# Antibody Fv mutations against a mycobacterial DUF3168 domain-containing protein

The target was a DUF3168 domain-containing protein from Mycobacterium.

Target sequence: MTAELLDQDATDAERLIIAWLGPLEYRLATERKSGDPLPMVIVNEITATEDSQQISAYPVVSLHILAATVAEVKTAASRVHRRMLLLARDPLQDIVLSDDSTMSIEWLETLERPHAEYYSDTVKQRIGRYEMGVPFTDTEGE

Starting Fv, numbered sequentially along each chain: VH: QVQLLESGAELARPGASVKLSCKASGYIFTLFLMQWVRQRPGQGLEWIGAIEPGEGDARYSQKFKGKATLTADTSSSTASMQLSSLASEDSAVYYCARIGIKEHYWGQGTSVTVSS VL: DIQMTQSPSSLSASLGGKVTITCKANQDIYKYIAWYQHKPGKGPRLLIYYADRLKSGISSRFSGSGSGRDYSFSISNLEPEDAATYYCLQHLNDSLTFGGGTKLEIK

Predicted complex (target, then binder):
């Protein structure tokens, strides 16, 4: 099992990032359910804009990295961020999604490096935010 | 192909130190923890510790704190373990490993023999 | 710390038979457990991952099951090559815990 890829209700941007992070073998999802084991990474598209010519979309994804201890969340955040930077360096590669389709992005930039944010007394969190340019694939001539 | 290539056998005297190495290839070294495990003759597998190579952060089993020191050199994709104050009970085969959920990779093991 | 109690410590069994080995954790490990075969002079060989998933290229005579704290591993239709020591490994967090091992002898 590509580790914990739970993306059935995900947006295309969320599915792409979940697939990209798959080799790290963390639990990946768009939400945390009660009792879900740690560590895990929650991937959420929090906004998207489009250029005025409708050539590209600019989704922003928020990565919520959760673990039981400070040391573990720092380790996971470092691995996740380093993996995201690899995508930024080589953005036009084809990424195979869970349904065997492929997708690519035009660019990726870090908006916020993973940083500590409170989640609960027992769960440690770091959040990173990334913006990407994604070419339109579903409509023409709007 | 992922490969973990460990250094050669070591023969040491009591009280000495040795440094074992594990060269990783076939994957991005800084994305995964490197684990260290030993097996003494006739004994089970024992976890020694792990290192996160990107930041150089190491964790140790309580038994091996002060005995083992883990480091990583990202330019050569090599994890290393120094064993100090060697005693006869440190004679063992030492493994490096990368352990995920599905992806498990082990080195061939390095024999360390401590004798007077 | 997560502790793993593996039983039994040794087994003798006949060719063609079946054996079952168990591991119990002192807390829920959410199926983050693997089963290894280890023979002298060789590195550990992964058989089962995520409690019940068969590693590619491993015989279906090997199987695993369990959840929560309680996990089992079985070998059916025993062959002479199955003589080895078997370990469970929990890897829920960034640290590892091996079970004590089970030495299997084939009579």
């Amino acid at each position: 099992m590509t580790a914990e890829l739970l993306d059935q209700d995900a947006t295309d941007a969320e599915r792409l990032i979940i697939a990209w992070l798959g080799p790290l073998e963390y639990r990946l999802a768009t939400e945390r359910k009660s009792g879900d084991p740690l560590p895990m990474v929650i991937v959420n598209e929090i906004t998207a804009t489009e250029d005025s010519q409708q050539i590209s979309a600019y989704p922003v994804v928020s990565l919520h990295i959760l673990a039981a201890t400070v040391a573990e969340v720092k380790t996971a955040a470092s691995r996740v961020h380093r993996r995201m930077l690899l995508l930024a360096r080589d953005p036009l590669q084809d990424i195979v999604l869970s349904d065997d389709s492929t997708m690519s992005i035009e660019w990726l930039e870090t908006l916020e490096r993973p940083h500590a944010e409170y989640y609960s007394d027992t769960v440690k969190q770091r959040i990173g935010r990334y913006e990407m340019g994604v070419p339109f694939t579903d409509t023409e001539g709007e | 192909q992922v490969q973990l290539l460990e250094s050669g056998a070591e023969l040491a005297r009591p009280g000495a130190s040795v440094k074992l190495s594990c060269k990783a290839s076939g994957y991005i070294f800084t994305l995964f923890l490197m684990q260290w495990v030993r097996q003494r003759p006739g004994q089970g597998l024992e976890w020694i510790g792990a290192i996160e190579p990107g930041e150089g952060d190491a964790r140790y089993s309580q038994k091996f704190k002060g005995k083992a020191t883990l480091t990583a050199d990202t330019s050569s994709s090599t994890a290393s373990m120094q064993l100090s104050s060697l005693a006869s009970e440190d004679s063992a085969v030492y493994y490096c490993a990368r352990i995920g959920i599905k992806e498990h990779y082990w080195g061939q093991g390095t024999s360390v023999t401590v004798s007077s | 710390d997560i502790q793993m109690t593996q039983s039994p410590s040794s087994l003798s069994a006949s060719l063609g038979g079946k054996v079952t080995i168990t591991c119990k954790a002192n807390q829920d490990i959410y199926k983050y457990i693997a089963w290894y075969q280890h023979k002298p002079g060789k590195g550990p060989r992964l058989l089962i991952y995520y409690a019940d998933r068969l590693k590619s290229g491993i015989s279906s005579r090997f199987s695993g099951s369990g959840s929560g704290r309680d996990y089992s591993f079985s070998i059916s239709n025993l062959e002479p090559e199955d003589a080895a020591t078997y370990y469970c490994l929990q890897h829920l967090n960034d640290s590892l815990t091996f079970g004590g091992g089970t030495k299997l002898e084939i009579k």

All structures and effects described here were computed, and none was measured in an experiment.

## Heavy-chain K102→E

Heavy-chain K102, in CDR-H3, hydrogen-bonded through its backbone to target E25. Predicted binding after K102→E was greatly reduced, and the starting design remained the running best. The mutant could not be placed reliably on the target. Glutamate can make the same backbone bond, so the likelier problem was a negative charge arriving beside the acidic E25.

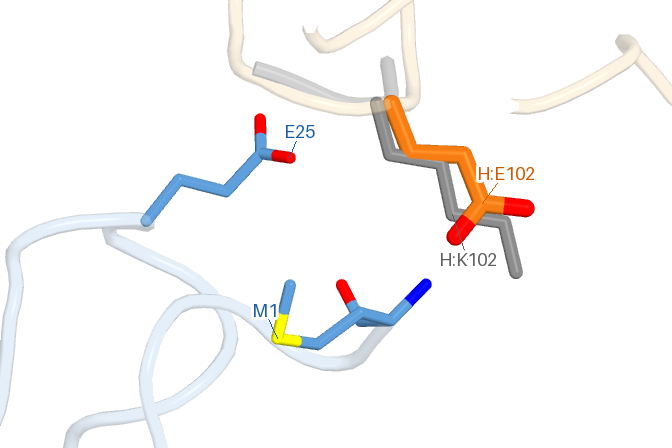
Heavy-chain K102→E with target M1 and E25, showing the old side chain in gray, the new one in orange and target residues in blue. Here and below, any dashes link polar atoms that lie close in one sampled model; the text follows the consensus of the predictions, so the two can differ.

## Light-chain Y30→S

Light-chain Y30, in CDR-L1, rested against target P37. Following Y30→S, the Fv was expected to bind far less tightly than the running best. No dependable binding mode emerged. Aromatic rings stack well on proline, and serine probably offered too little surface to cover this target loop.

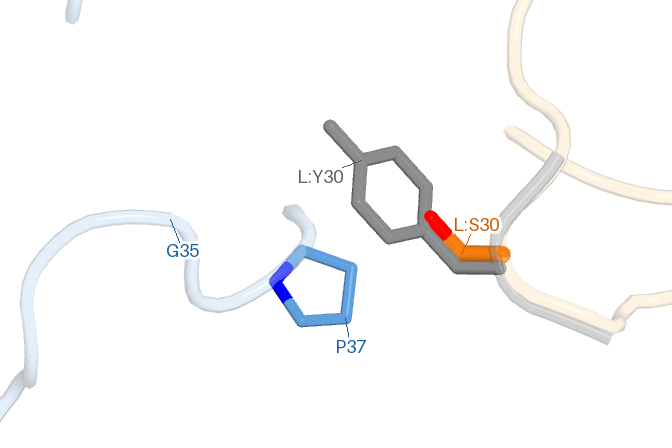
Light-chain Y30→S with target G35 and P37.

## Light-chain Y50→F

Light-chain Y50, in CDR-L2, lay against target M1 and hydrogen-bonded to target E4. With the running best as the baseline, Y50→F sharply lowered predicted affinity. The mutant's position on the target was uncertain. Phenylalanine keeps the ring and lacks only the hydroxyl, which suggested that the bond to E4 mattered in this design.

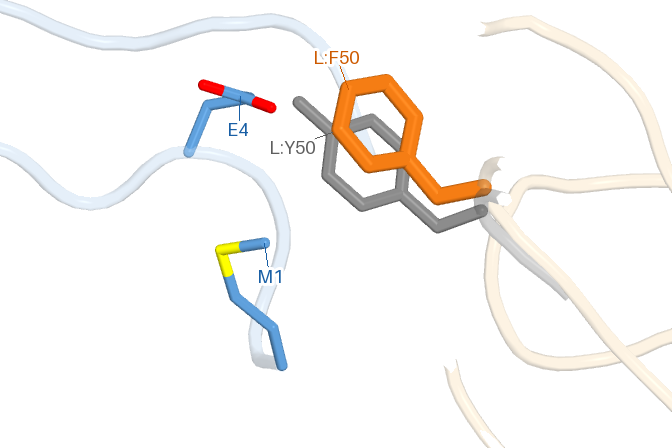
Light-chain Y50→F with target M1 and E4.

## Heavy-chain I28→R

Heavy-chain I28, in CDR-H1, made a hydrophobic contact with target L86. With I28→R, modelled recognition of the target deteriorated severely, and no trustworthy complex was obtained. Arginine may have spoiled the nonpolar pairing while bringing positive charge close to target R82, R83 and R89.

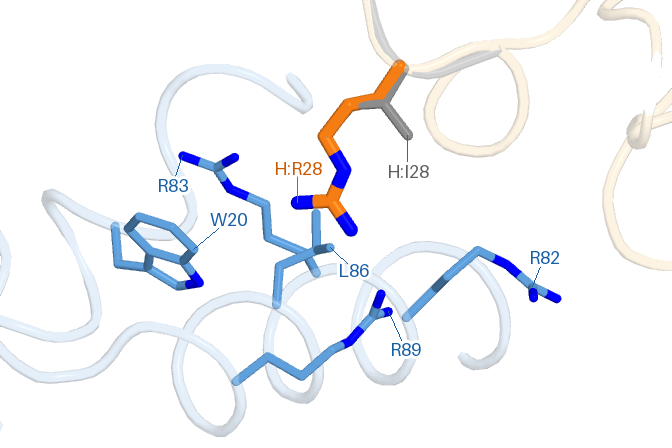
Heavy-chain I28→R with target R82, R83, L86 and R89.

## Heavy-chain F32→W

Heavy-chain F32, also in CDR-H1, sat against target P23. The Fv with F32→W was predicted to underperform the running best by a wide margin, and it lacked a well-defined pose. Tryptophan is still aromatic, but its larger ring system may not have fitted the space beside P23.

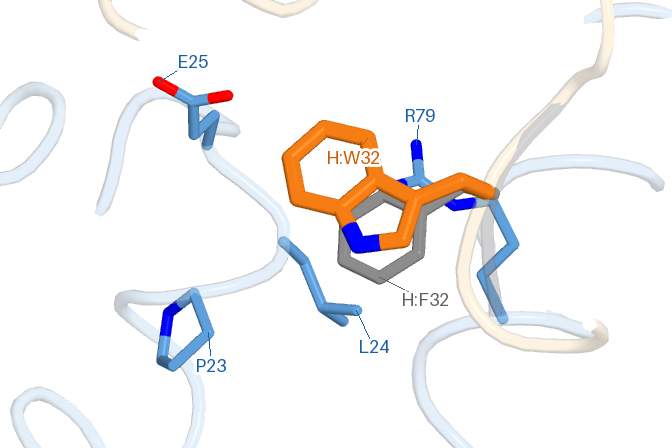
Heavy-chain F32→W with target P23, L24, E25 and R79.

## Heavy-chain E52→D

Heavy-chain E52, in CDR-H2, leaned on the helical target residue T75. Computed binding after E52→D was much weaker than for the running best. The mutant did not settle into a credible orientation. Aspartate keeps the charge on a shorter side chain, so the exact placement of the carboxylate may have mattered.

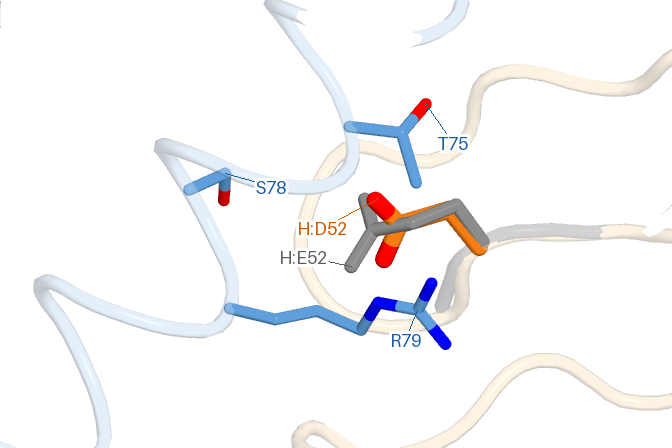
Heavy-chain E52→D with target T75, S78 and R79.

## Heavy-chain T30→D

Heavy-chain T30, in CDR-H1, only grazed target R82. Following T30→D, the Fv was predicted to hold the target far less tightly, and no reliable complex was found. An acid near an arginine might have formed a salt bridge, and the slight original contact did not explain so large a loss.

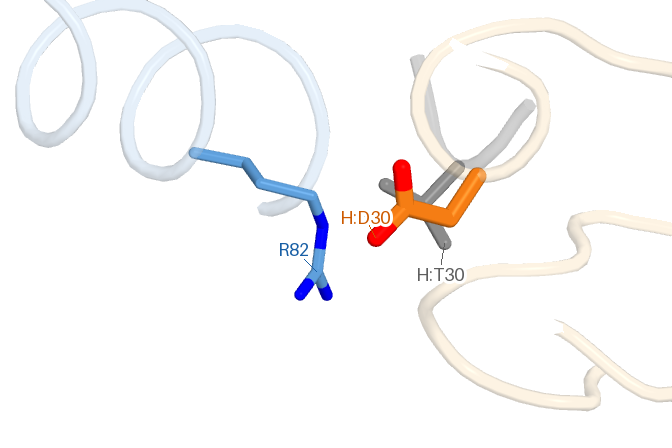
Heavy-chain T30→D with target R82.

## Heavy-chain E52→Y

This mutant put a large aromatic residue where heavy-chain E52 met target T75. Relative to the running best, E52→Y lowered predicted affinity steeply. Its placement on the target remained unresolved. The ring may have crowded the helix, and together with the aspartate result this suggested a position sensitive to side-chain size and shape.

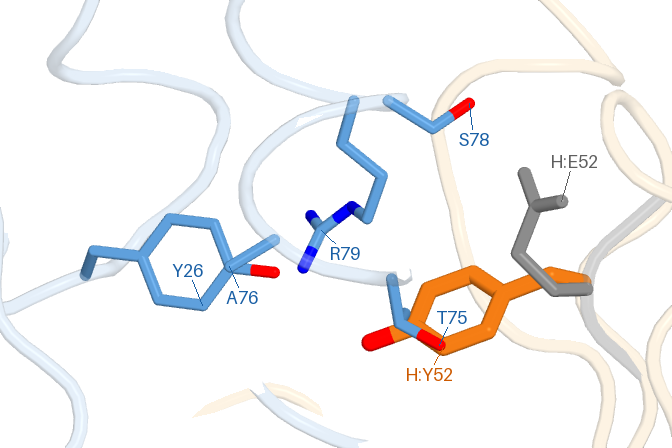
Heavy-chain E52→Y with target T75, S78 and R79.

## Heavy-chain T30→E

Here a longer acid replaced heavy-chain T30, at the fringe of target R82. With T30→E, recognition of the target was expected to deteriorate greatly. There was again no convincing pose, so extra reach did not rescue the acid. Threonine may have supported the loop's shape, or the added charge may have been unwelcome, but the contacts could not settle this.

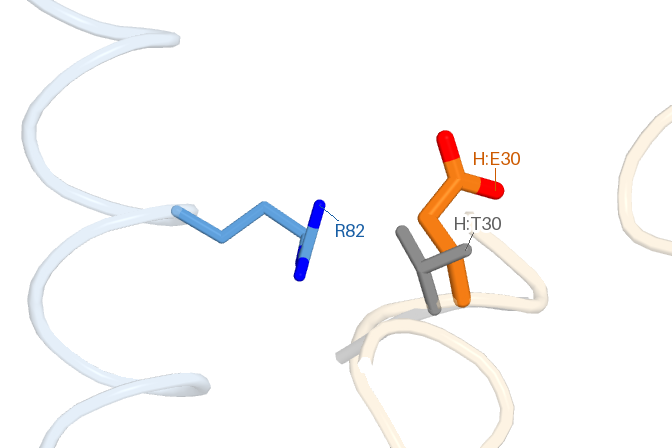
Heavy-chain T30→E with target R82.

## Light-chain Y30→M

Methionine, flexible and nonpolar, replaced the light-chain Y30 ring that lay on target P37. The Fv with Y30→M fell far short of the running best in predicted binding. It could not be positioned with any certainty. Hydrophobicity alone was apparently insufficient, and the proline seemed to need a flat ring.

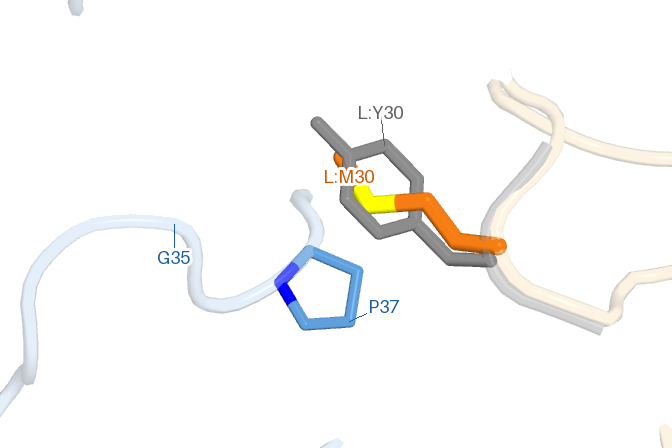
Light-chain Y30→M with target G35 and P37.

## Heavy-chain L33→Y

Heavy-chain L33, in CDR-H1, nestled against target T75. Modelled binding after L33→Y was drastically reduced, with no clear binding mode. Tyrosine is longer and more rigid than leucine, and it probably could not be accommodated against this part of the helix.

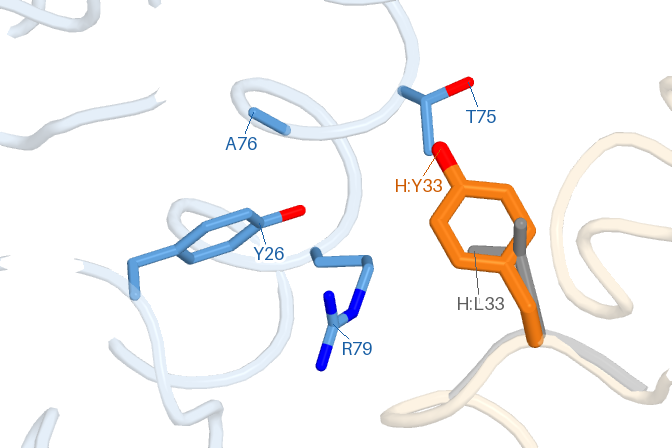
Heavy-chain L33→Y with target Y26, T75, A76 and R79.

## Heavy-chain I101→L

Heavy-chain I101, in CDR-H3, made only glancing contact with target E4 and E25. Following I101→L, the Fv was predicted to bind much less tightly, and the starting design was still the running best. The mutant gave no reliable arrangement with the target. The original contacts did not account for this, although isoleucine's β-branch may have helped shape the loop facing E25.

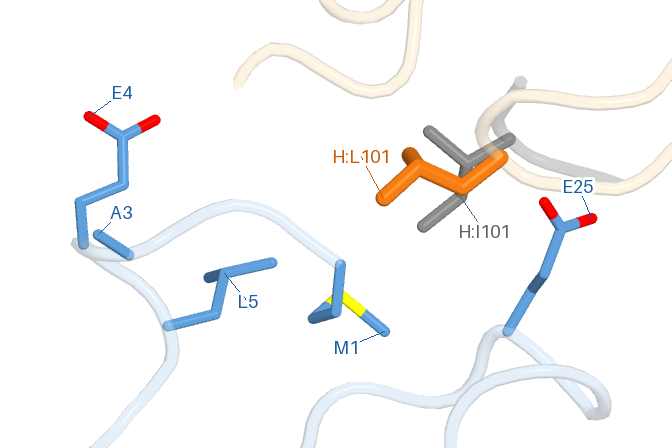
Heavy-chain I101→L with target M1, E4 and E25.

## Light-chain Y30→F

This mutation removed the hydroxyl from light-chain Y30, whose ring lay on target P37. With the running best as the baseline, Y30→F raised predicted affinity, and the mutant became the new running best.

F30 kept the contact with P37, while elsewhere heavy-chain E52 gained a hydrogen bond to target S78. Taken with serine and methionine, this suggested that the ring was the useful feature and the hydroxyl was dispensable. Losing the hydroxyl may have let the Fv seat a little differently.

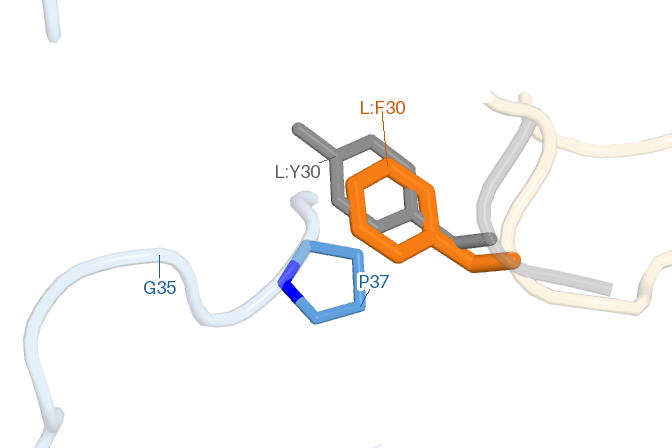
Light-chain Y30→F with target G35 and P37.

## Heavy-chain E52→D with light-chain F30 in place

In the running best, heavy-chain E52 both touched target T75 and hydrogen-bonded to target S78. With E52→D on this background, predicted recognition deteriorated, and the mutation was not kept.

D52 still touched T75 and formed a salt bridge with target R82, but it did not bond to S78. Heavy-chain E55 now lay against S78 and hydrogen-bonded to it, and heavy-chain T30 gained a backbone hydrogen bond to R82. The shorter acid apparently shifted the polar network into a less favorable arrangement, despite the new contacts.

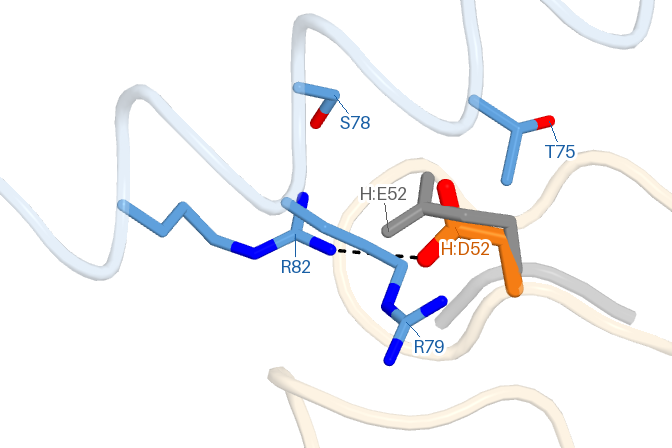
Heavy-chain E52→D with target T75, S78, R79 and R82.

## Light-chain H91→T

Light-chain H91, in CDR-L3, had no persistent contact with the target. The Fv with H91→T was predicted to outbind the running best by a wide margin, and it took over that place.

T91 made no lasting target contact either. Heavy-chain E103 gained packing against target E25, while hydrogen bonds were lost from heavy-chain E52 to target S78 and from heavy-chain R59 to the backbone of target A71. These changes did not readily explain the gain. The smaller residue may have acted indirectly, by letting the neighboring CDR-H3 settle differently.

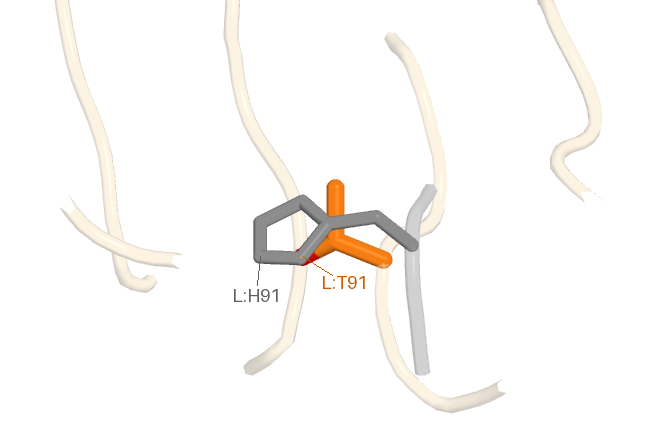
Light-chain H91→T, with no target residue near enough to be drawn.

## The overall best design and what the predictions favored

The overall best design carried light-chain Y30→F and H91→T. Its predicted binding was far better than that of the starting Fv, and its interface was modelled with confidence.

Final sequence: VH: QVQLLESGAELARPGASVKLSCKASGYIFTLFLMQWVRQRPGQGLEWIGAIEPGEGDARYSQKFKGKATLTADTSSSTASMQLSSLASEDSAVYYCARIGIKEHYWGQGTSVTVSS VL: DIQMTQSPSSLSASLGGKVTITCKANQDIFKYIAWYQHKPGKGPRLLIYYADRLKSGISSRFSGSGSGRDYSFSISNLEPEDAATYYCLQTLNDSLTFGGGTKLEIK

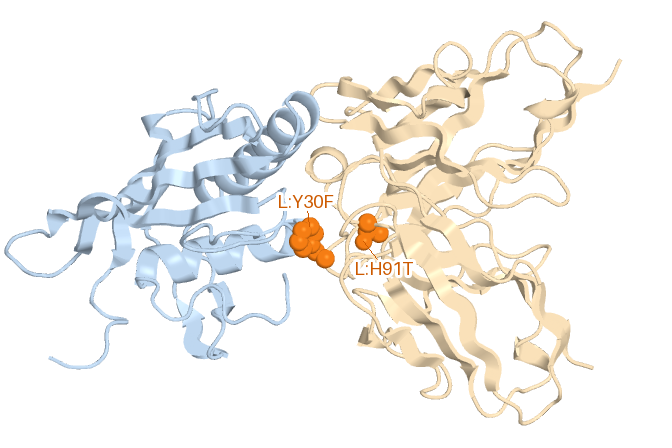
The final complex, with the target in pale blue, the Fv in pale orange and the mutated side chains as orange spheres.

Along the target helix from T75 to L86, the predictions favored aliphatic side chains at heavy-chain I28, against L86, and heavy-chain L33, against T75. At heavy-chain position 52, also against T75, they preferred glutamate. Heavy-chain L31 contacted target R79, R82 and R83, heavy-chain E55 formed a salt bridge with R82, and heavy-chain R59 hydrogen-bonded to T75, though these binder positions were never varied.

The target's prolines were covered by aromatic rings, with heavy-chain F32 on P23 and light-chain F30 and Y32 on P37. Target E25 was held by backbone hydrogen bonds from heavy-chain I101 and K102 and by packing from I101 and heavy-chain E103. Away from direct contact, threonine was favored over histidine at light-chain position 91. Light-chain D94 bonded through its backbone to target E72, but left like charges close together.

The predictions disfavored acids at heavy-chain positions 30 and 102, arginine at 28, larger side chains at 32 and 33, aspartate or tyrosine at 52, and leucine at 101. On the light chain, they argued against losing the ring at position 30 or, at least in the starting design, the hydroxyl of Y50.